# Side-chain swaps in a minibinder against an Rrf2 family regulator

The target was an Rrf2 family transcriptional regulator from Synergistales, possibly one domain of it: MKLSTKARYGLRAMMCLALAENGKVTMARVISEKEGLPLSYLEQLFAMLKRGGLVRSLKGPSGGYALARPAKEISLAEVITALEGRICIASCEDVAICRPHPASCALKEILDGANEALLAYFQEMTLADFAEIQLEKTAATLRAAEVSH

The starting design was a 68-residue helical minibinder: GMWSEFFRAKNEAEELEIMIRALKEDPGEDSGEYARFLLRFILENLEDFTPEQIREGFRVARKILESQ

This is the structural model for those sequences.
Amino acid sequence: MKLSTKARYGLRAMMCLALAENGKVTMARVISEKEGLPLSYLEQLFAMLKRGGLVRSLKGPSGGYALARPAKEISLAEVITALEGRICIASCEDVAICRPHPASCALKEILDGANEALLAYFQEMTLADFAEIQLEKTAATLRAAEVSH
Amino acid sequence: GMWSEFFRAKNEAEELEIMIRALKEDPGEDSGEYARFLLRFILENLEDFTPEQIREGFRVARKILESQ
Repeated sequence: MKLSTKARYGLRAMMCLALAENGKVTMARVISEKEGLPLSYLEQLFAMLKRGGLVRSLKGPSGGYALARPAKEISLAEVITALEGRICIASCEDVAICRPHPASCALKEILDGANEALLAYFQEMTLADFAEIQLEKTAATLRAAEVSH
Repeated sequence: GMWSEFFRAKNEAEELEIMIRALKEDPGEDSGEYARFLLRFILENLEDFTPEQIREGFRVARKILESQ
């Protein structure tokens, strides 16, 4: 299983909002430059995330985007679902080559269970957890650079 | 625009073809930014593409970046 490009970039964009001070608006151009994403592409991602109730937008010259809820209350599963619809290793609806009826297929039952397990994993991990992991990796890189001076 | 069609694509291979087509047909003012993103997109999703798609994507991106 592989997360789609929009899910990967959406998670990174949401992590950028989680790193901002609580309640602060971040301009899309700032995230675009930081993540190397075209501005118009990023604005499409935020439109989807806003429809999912995960971001809010502020209009005007100081406008931009912020989380709709605290980062510790937004799971990675919510972000992925807003961008992909559902978390899925494989769907029997997508396997046109394999034609057993799903109700009689043990493989479908096994795949459904695996999909549920993956969903539960992402439900337990929040944007705050993601941001914390990123901050530690950044700090470790900075420590390594200082030692090699 | 291109990103509307891109987001409606079914998979990464279709997304790649949309980007290549847009850059070949109407490389606007932002084409350098889009060409750099195309290169990154290819490198991040290599397993989704045929060698021919990879070569064409790099060829289109290089042509745009060399013209700047």

The site ran from the target's N-terminal residues K2 and L3, along a helix bearing T5, K6, R8, Y9 and R12, to the loop G36–P38 and a helix bearing S40, Y41, Q44 and M48. The starting binder faced it mainly with helices 1 and 3.

All structures and changes in binding here were computed, not measured. Each variant was made from the best design so far and compared with it. Swaps always refer to binder positions.

## F7I

F7, on binder helix 1, lay against the target's K6, Y41, Q44, L45 and M48. With F7I, the binder was predicted to hold the target more loosely. The variant could not be placed reliably, so its contacts were unknown. A smaller side chain may have filled this patch less well in this design, and F7 stayed.

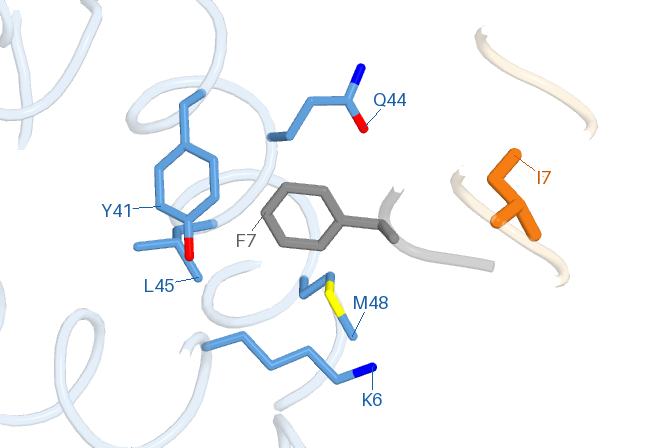
F7I laid onto the earlier design's pose, with the old side chain gray, the new one orange and target K6, Y41, Q44, L45 and M48 blue. These views use one predicted model apiece and draw its polar contacts as dashes; the description keeps to bonds found in a majority of the models.

## S4T

S4, also on helix 1, only grazed target Q44. The computed binding call for S4T was no change. Threonine grazed Q44 too, suggesting that its extra methyl found little to do. Binder E33 gained a hydrogen bond to the backbone of target L39, but the swap was not kept.

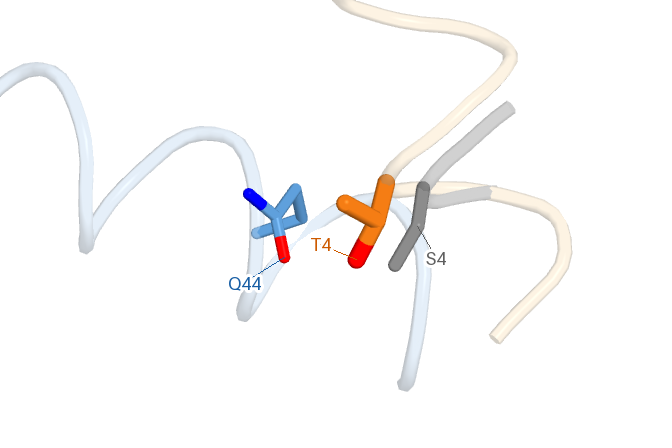
S4T beside target Q44.

## E15D

E15, on helix 2, made light contact with target T5. One would expect the E15D variant to bind much more weakly, and it had no dependable pose. Aspartate keeps the charge but has less reach and favors helices less. Either could have mattered, though so light a contact hardly explained so large a loss.

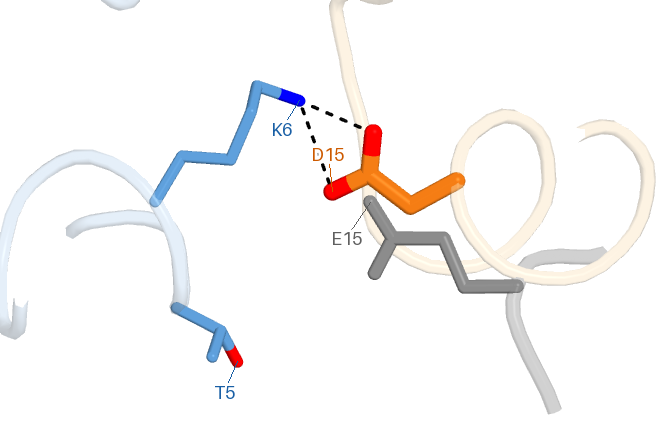
E15D near target T5 and K6.

## E17M

E17, on helix 2, had no lasting contact with the target. With E17M, predicted binding stayed about the same. Methionine found no partner either, which probably explained why trading a charge for a hydrophobic chain mattered so little. E17 was retained.

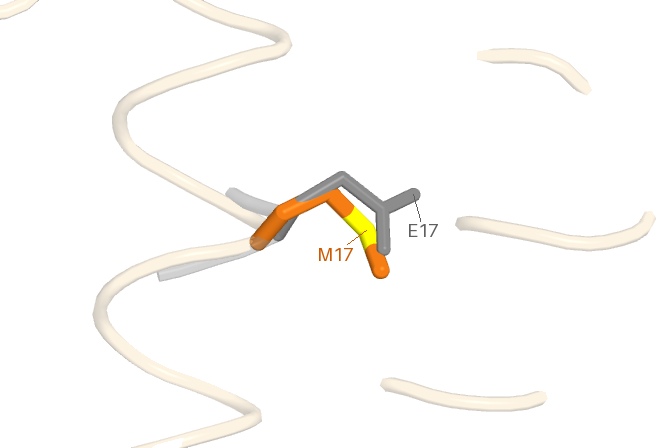
E17M, with no target residue close enough to draw.

## I64V

I64 sat on helix 4, off the interface. The predicted call for I64V was no change. Valine, one carbon smaller, also stayed clear of the target, and the binder apparently tolerated the trim. The swap was set aside.

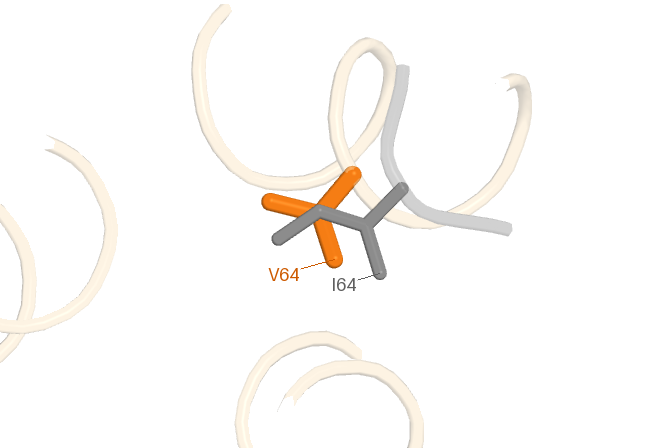
I64V, with no target residue in range.

## D48E

Binder D48, on helix 3, formed a salt bridge with target K2. The D48E variant was expected to bind about as tightly as the best design so far. Glutamate preserved the bridge and also rested against K2. A flexible lysine can presumably meet an acid of either length, and D48 stayed.

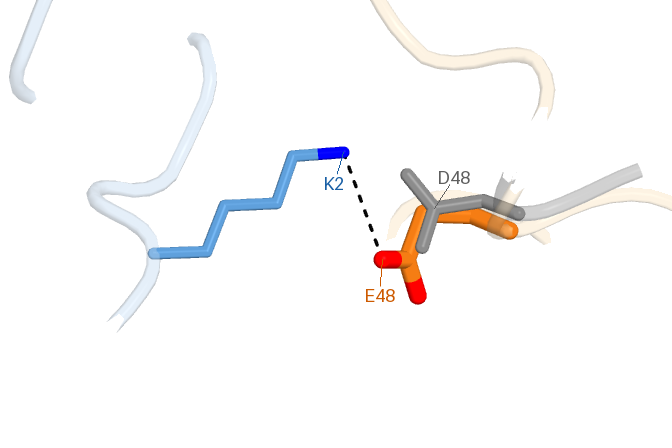
D48E with target K2.

## F37H

F37, on helix 3, nestled against the target's Y9, P38 and Y41. With F37H, the binder was predicted to bind far more loosely. No trustworthy pose emerged. Histidine is smaller and more polar than phenylalanine, and probably made a poor partner for this cluster of tyrosine and proline rings.

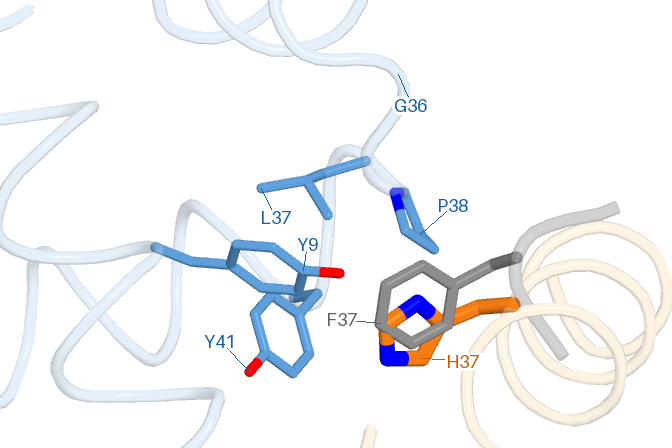
F37H among target Y9, G36, L37, P38 and Y41.

## S4T/N11D/R40M

Binder S4 grazed target Q44, and N11, in a loop, had no regular partner. R40, on helix 3, leaned on target Y9 and hydrogen-bonded to the backbone of E35 and G36, while lying near the like-charged R12. The computed call for S4T/N11D/R40M was a gain, making it the best design so far.

M40 lay against target Y9 and G36, while T4 and D11 behaved like their predecessors. Binder E12 gained salt bridges with target K2 and R8, and binder E15 a hydrogen bond to T5. Binder F37 lost contact with target Y41, and N45 its hydrogen bond to K2. Relief of repulsion from target R12 was a plausible contributor, but only S4T had been tried alone, so neither other swap could be given the credit.

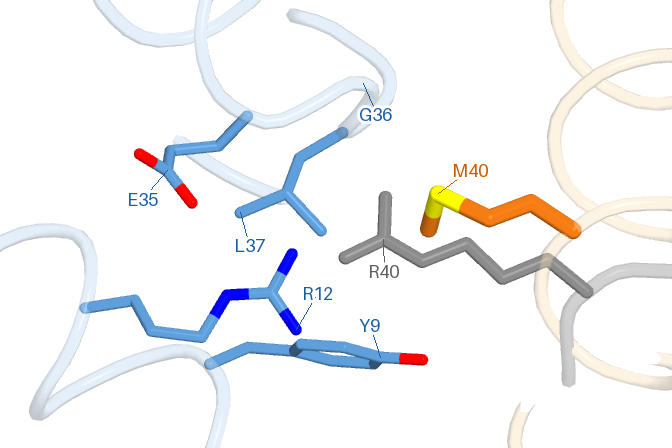
R40M near target Y9, R12, E35, G36 and L37.

## E33K

Binder E33, on helix 3, touched target P38 and hydrogen-bonded to the backbone of L39. One would expect the E33K variant to bind far more weakly. Its placement was uncertain, and E33 stayed. A carboxylate can accept a hydrogen bond from a backbone NH, whereas lysine cannot, which may account for the loss.

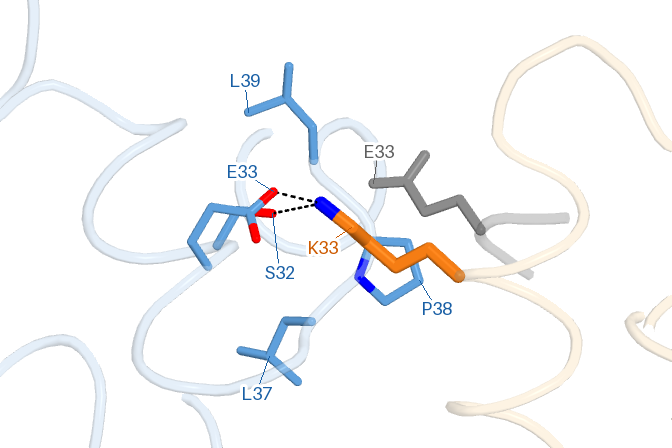
Binder swap E33K near the target's S32, E33, L37, P38 and L39.

## L43D

L43, on helix 3, made no persistent contact with the target. With L43D, the binder was predicted to bind more tightly, and the swap was carried forward. Aspartate made no such contact either, so the contacts left the gain unexplained. Added negative charge might have suited the lysines and arginines of the site from a distance.

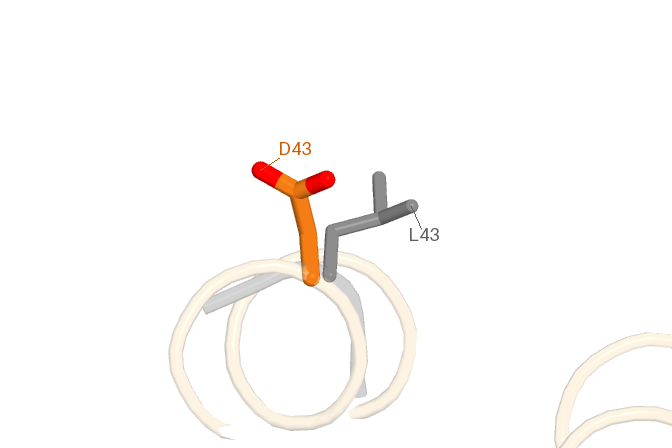
L43D, with no target residue near enough to show.

## W3I/F37M/F41W

Binder W3, on helix 1, covered target P38, S40 and Y41 and hydrogen-bonded to S40. On helix 3, F37 met target Y9, L37 and P38, and F41 met T5 and Y9. The predicted call for the triple swap was a large loss, with no reliable pose. Removing two aromatic side chains and enlarging a third probably spoiled the fit, though the blame could not be divided.

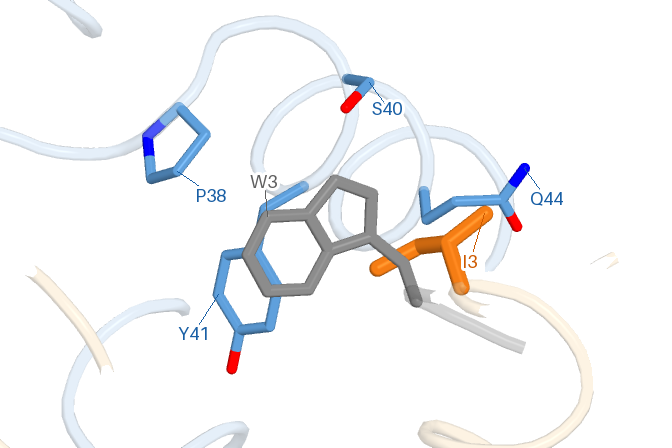
W3I near target P38, S40, Y41 and Q44.

## Y34H

Y34, on helix 3, rested on target P38 and hydrogen-bonded to S40. The Y34H variant was expected to bind about as well as the best design so far. Histidine kept the P38 contact without the hydrogen bond, suggesting that the bond was dispensable. Y34 was retained.

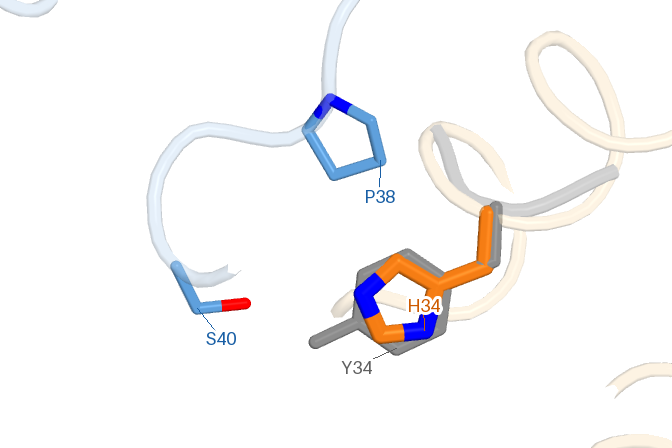
Y34H beside target P38 and S40.

## F7I on the S4T/N11D/R40M/L43D design

Binder F7 still lay against the target's K6, Y41, Q44, L45 and M48. This time, F7I was predicted to tighten binding, and the variant became the best design so far. Isoleucine touched target Y41, Q44 and M48, and its backbone hydrogen-bonded to K6.

The same swap had been a predicted loss in the starting design, so isoleucine was not simply the better residue. The intervening swaps may have seated the binder in a way that suited a compact side chain.

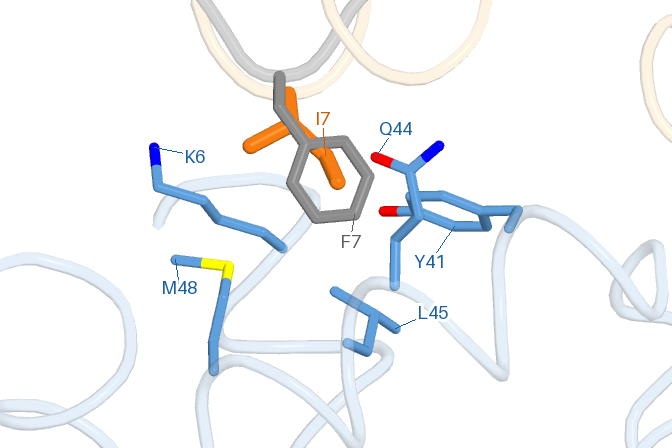
F7I among target K6, Y41, Q44, L45 and M48.

## R55E/E66A/S67A

R55, E66 and S67 all sat on helix 4, without regular target partners. The computed call for R55E/E66A/S67A was no change, and the swaps were dropped. None of the new residues engaged the target, so added negative charge was apparently not helpful everywhere.

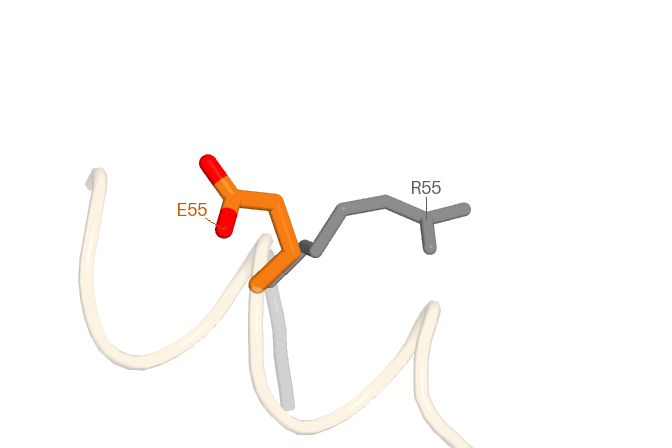
R55E, with no target residue close enough to draw.

## E33D/F37M/E44Q

On binder helix 3, E33 met target P38 and the L39 backbone, while F37 touched Y9, L37, P38 and Y41. Binder E44 hydrogen-bonded to target Y9 and formed a salt bridge with R12. One would expect the triple variant to bind much more weakly, and no convincing pose was found. A shortened acid, a lost ring and a neutralized charge could each have contributed.

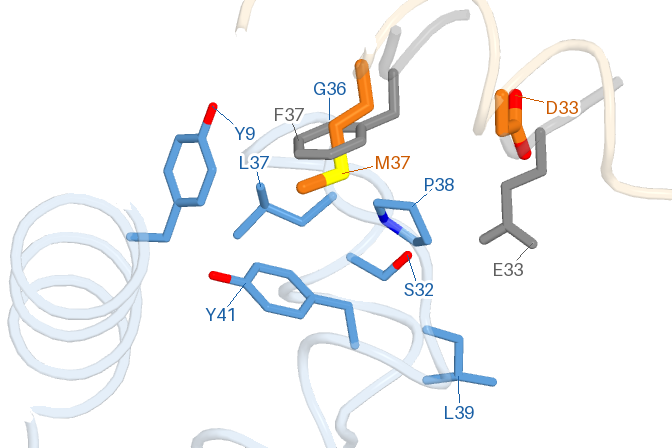
F37M and E33D near target Y9, S32, G36, L37, P38, L39 and Y41.

## D48A

Binder D48 still held its salt bridge with target K2. With D48A, predicted binding was essentially unchanged, and the swap was not kept. Alanine only brushed K2. Taken with D48E, this suggested that the bridge added little, perhaps because water competes well for exposed charges.

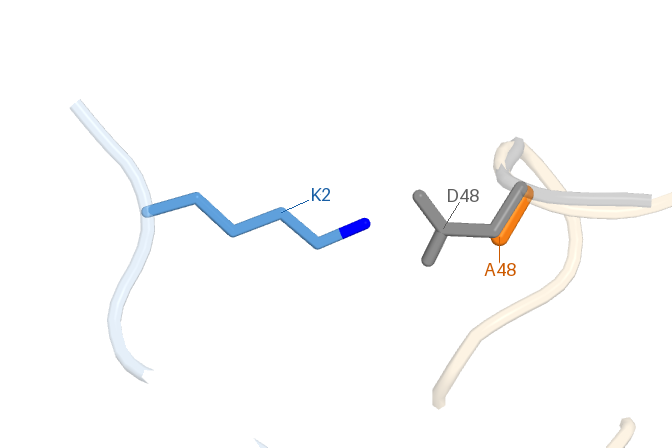
D48A with target K2.

## E12Y/E33F/E44D

Binder E12, on helix 2, formed salt bridges with target K2 and R8. Binder E33 met target P38 and the L39 backbone, and E44 engaged Y9 and R12. The predicted call for E12Y/E33F/E44D was a large loss.

Y12 lay along target K2, S4 and T5 and hydrogen-bonded to the L3 backbone. F33 covered target G36, L37 and P38, while D44 kept both of glutamate's interactions. Binder I7 traded its hydrogen bond to target K6 for simple contact, and M40 left G36. The new aromatic contacts seemingly failed to repay the lost polar ones, although no swap was isolated.

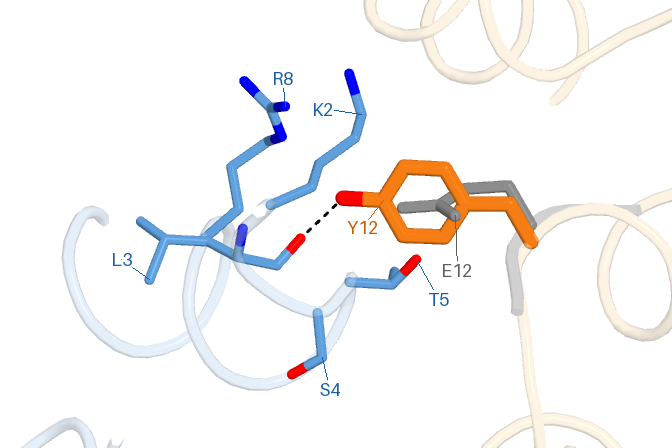
E12Y near target K2, L3, S4, T5 and R8.

## E15K

By this point binder E15 both rested on target T5 and hydrogen-bonded to it. The E15K variant was expected to bind far more weakly. Lysine scarcely reached T5. Binder E12 gained a hydrogen bond to T5 but lost its bridge to target K2, and I7 lost its K6 hydrogen bond and M48 contact. Since aspartate had also fared badly, the position probably needed glutamate's reach as well as its acidic tip.

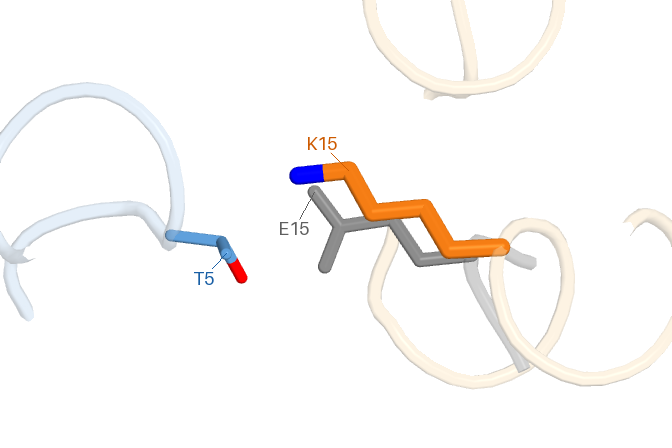
E15K beside target T5.

## T4Y/E33L/M40H

Binder T4 grazed target Q44, E33 met P38 and the L39 backbone, and M40 lay on Y9 and G36. With T4Y/E33L/M40H, the binder was predicted to bind much more loosely.

Y4 still only grazed Q44, while L33 and H40 lost steady hold of the target, and binder F37 left target L37. Binder I7 gained contact with target K6 and L45, and E12 a hydrogen bond to T5. Weaker anchoring along the target's loop was the likely cause, though the swaps could not be separated.

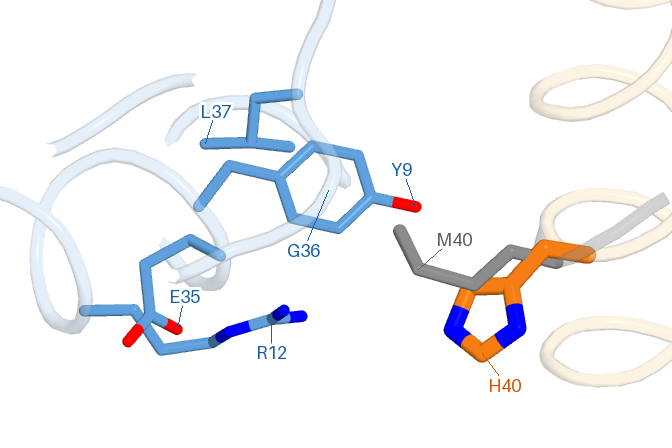
M40H near target Y9, R12, E35, G36 and L37.

## The final design

The best design overall carried S4T/F7I/N11D/R40M/L43D: GMWTEFIRAKDEAEELEIMIRALKEDPGEDSGEYARFLLMFIDENLEDFTPEQIREGFRVARKILESQ

It was predicted to bind far better than the starting design, with a confidently modelled interface.

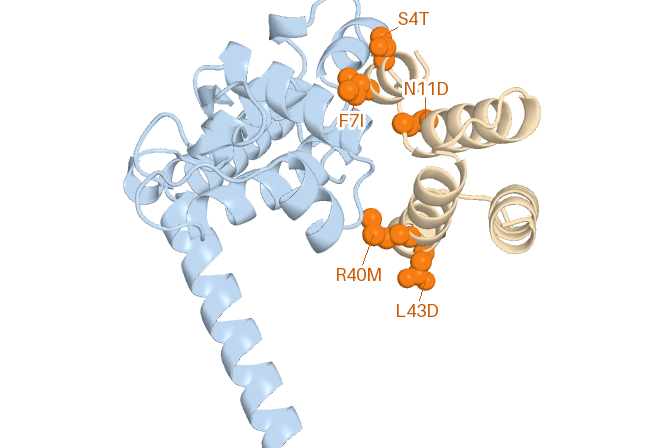
The final complex, with the target pale blue, the binder pale orange and side chains that differ from the start as orange spheres.

## What this target wants from a binder

The predictions favored a hydrophobic, largely aromatic center. Binder W3, F6, F37 and F41 covered the target's T5, Y9, P38 and Y41, with the clearest evidence for phenylalanine at 37. Methionine at 40 suited target Y9 and G36, though it was never tested alone. Isoleucine at 7, against target Y41, Q44 and M48, was favored only after other swaps.

Around this center, the predictions favored glutamates: binder E15 at target T5, E33 at the L39 backbone and, on less direct evidence, E12 at K2 and R8. Binder position 44 presented an acid to target Y9 and R12. Aspartate at 43 helped without steady contact, while binder positions 17, 34, 48 and the tested sites on helix 4 were tolerant.

The changes to avoid, by these predictions, were lysine at binder position 15 or 33, a shorter acid at 15 and a polar ring at 37. Every variant that replaced binder E33 or F37 was predicted to bind far more weakly.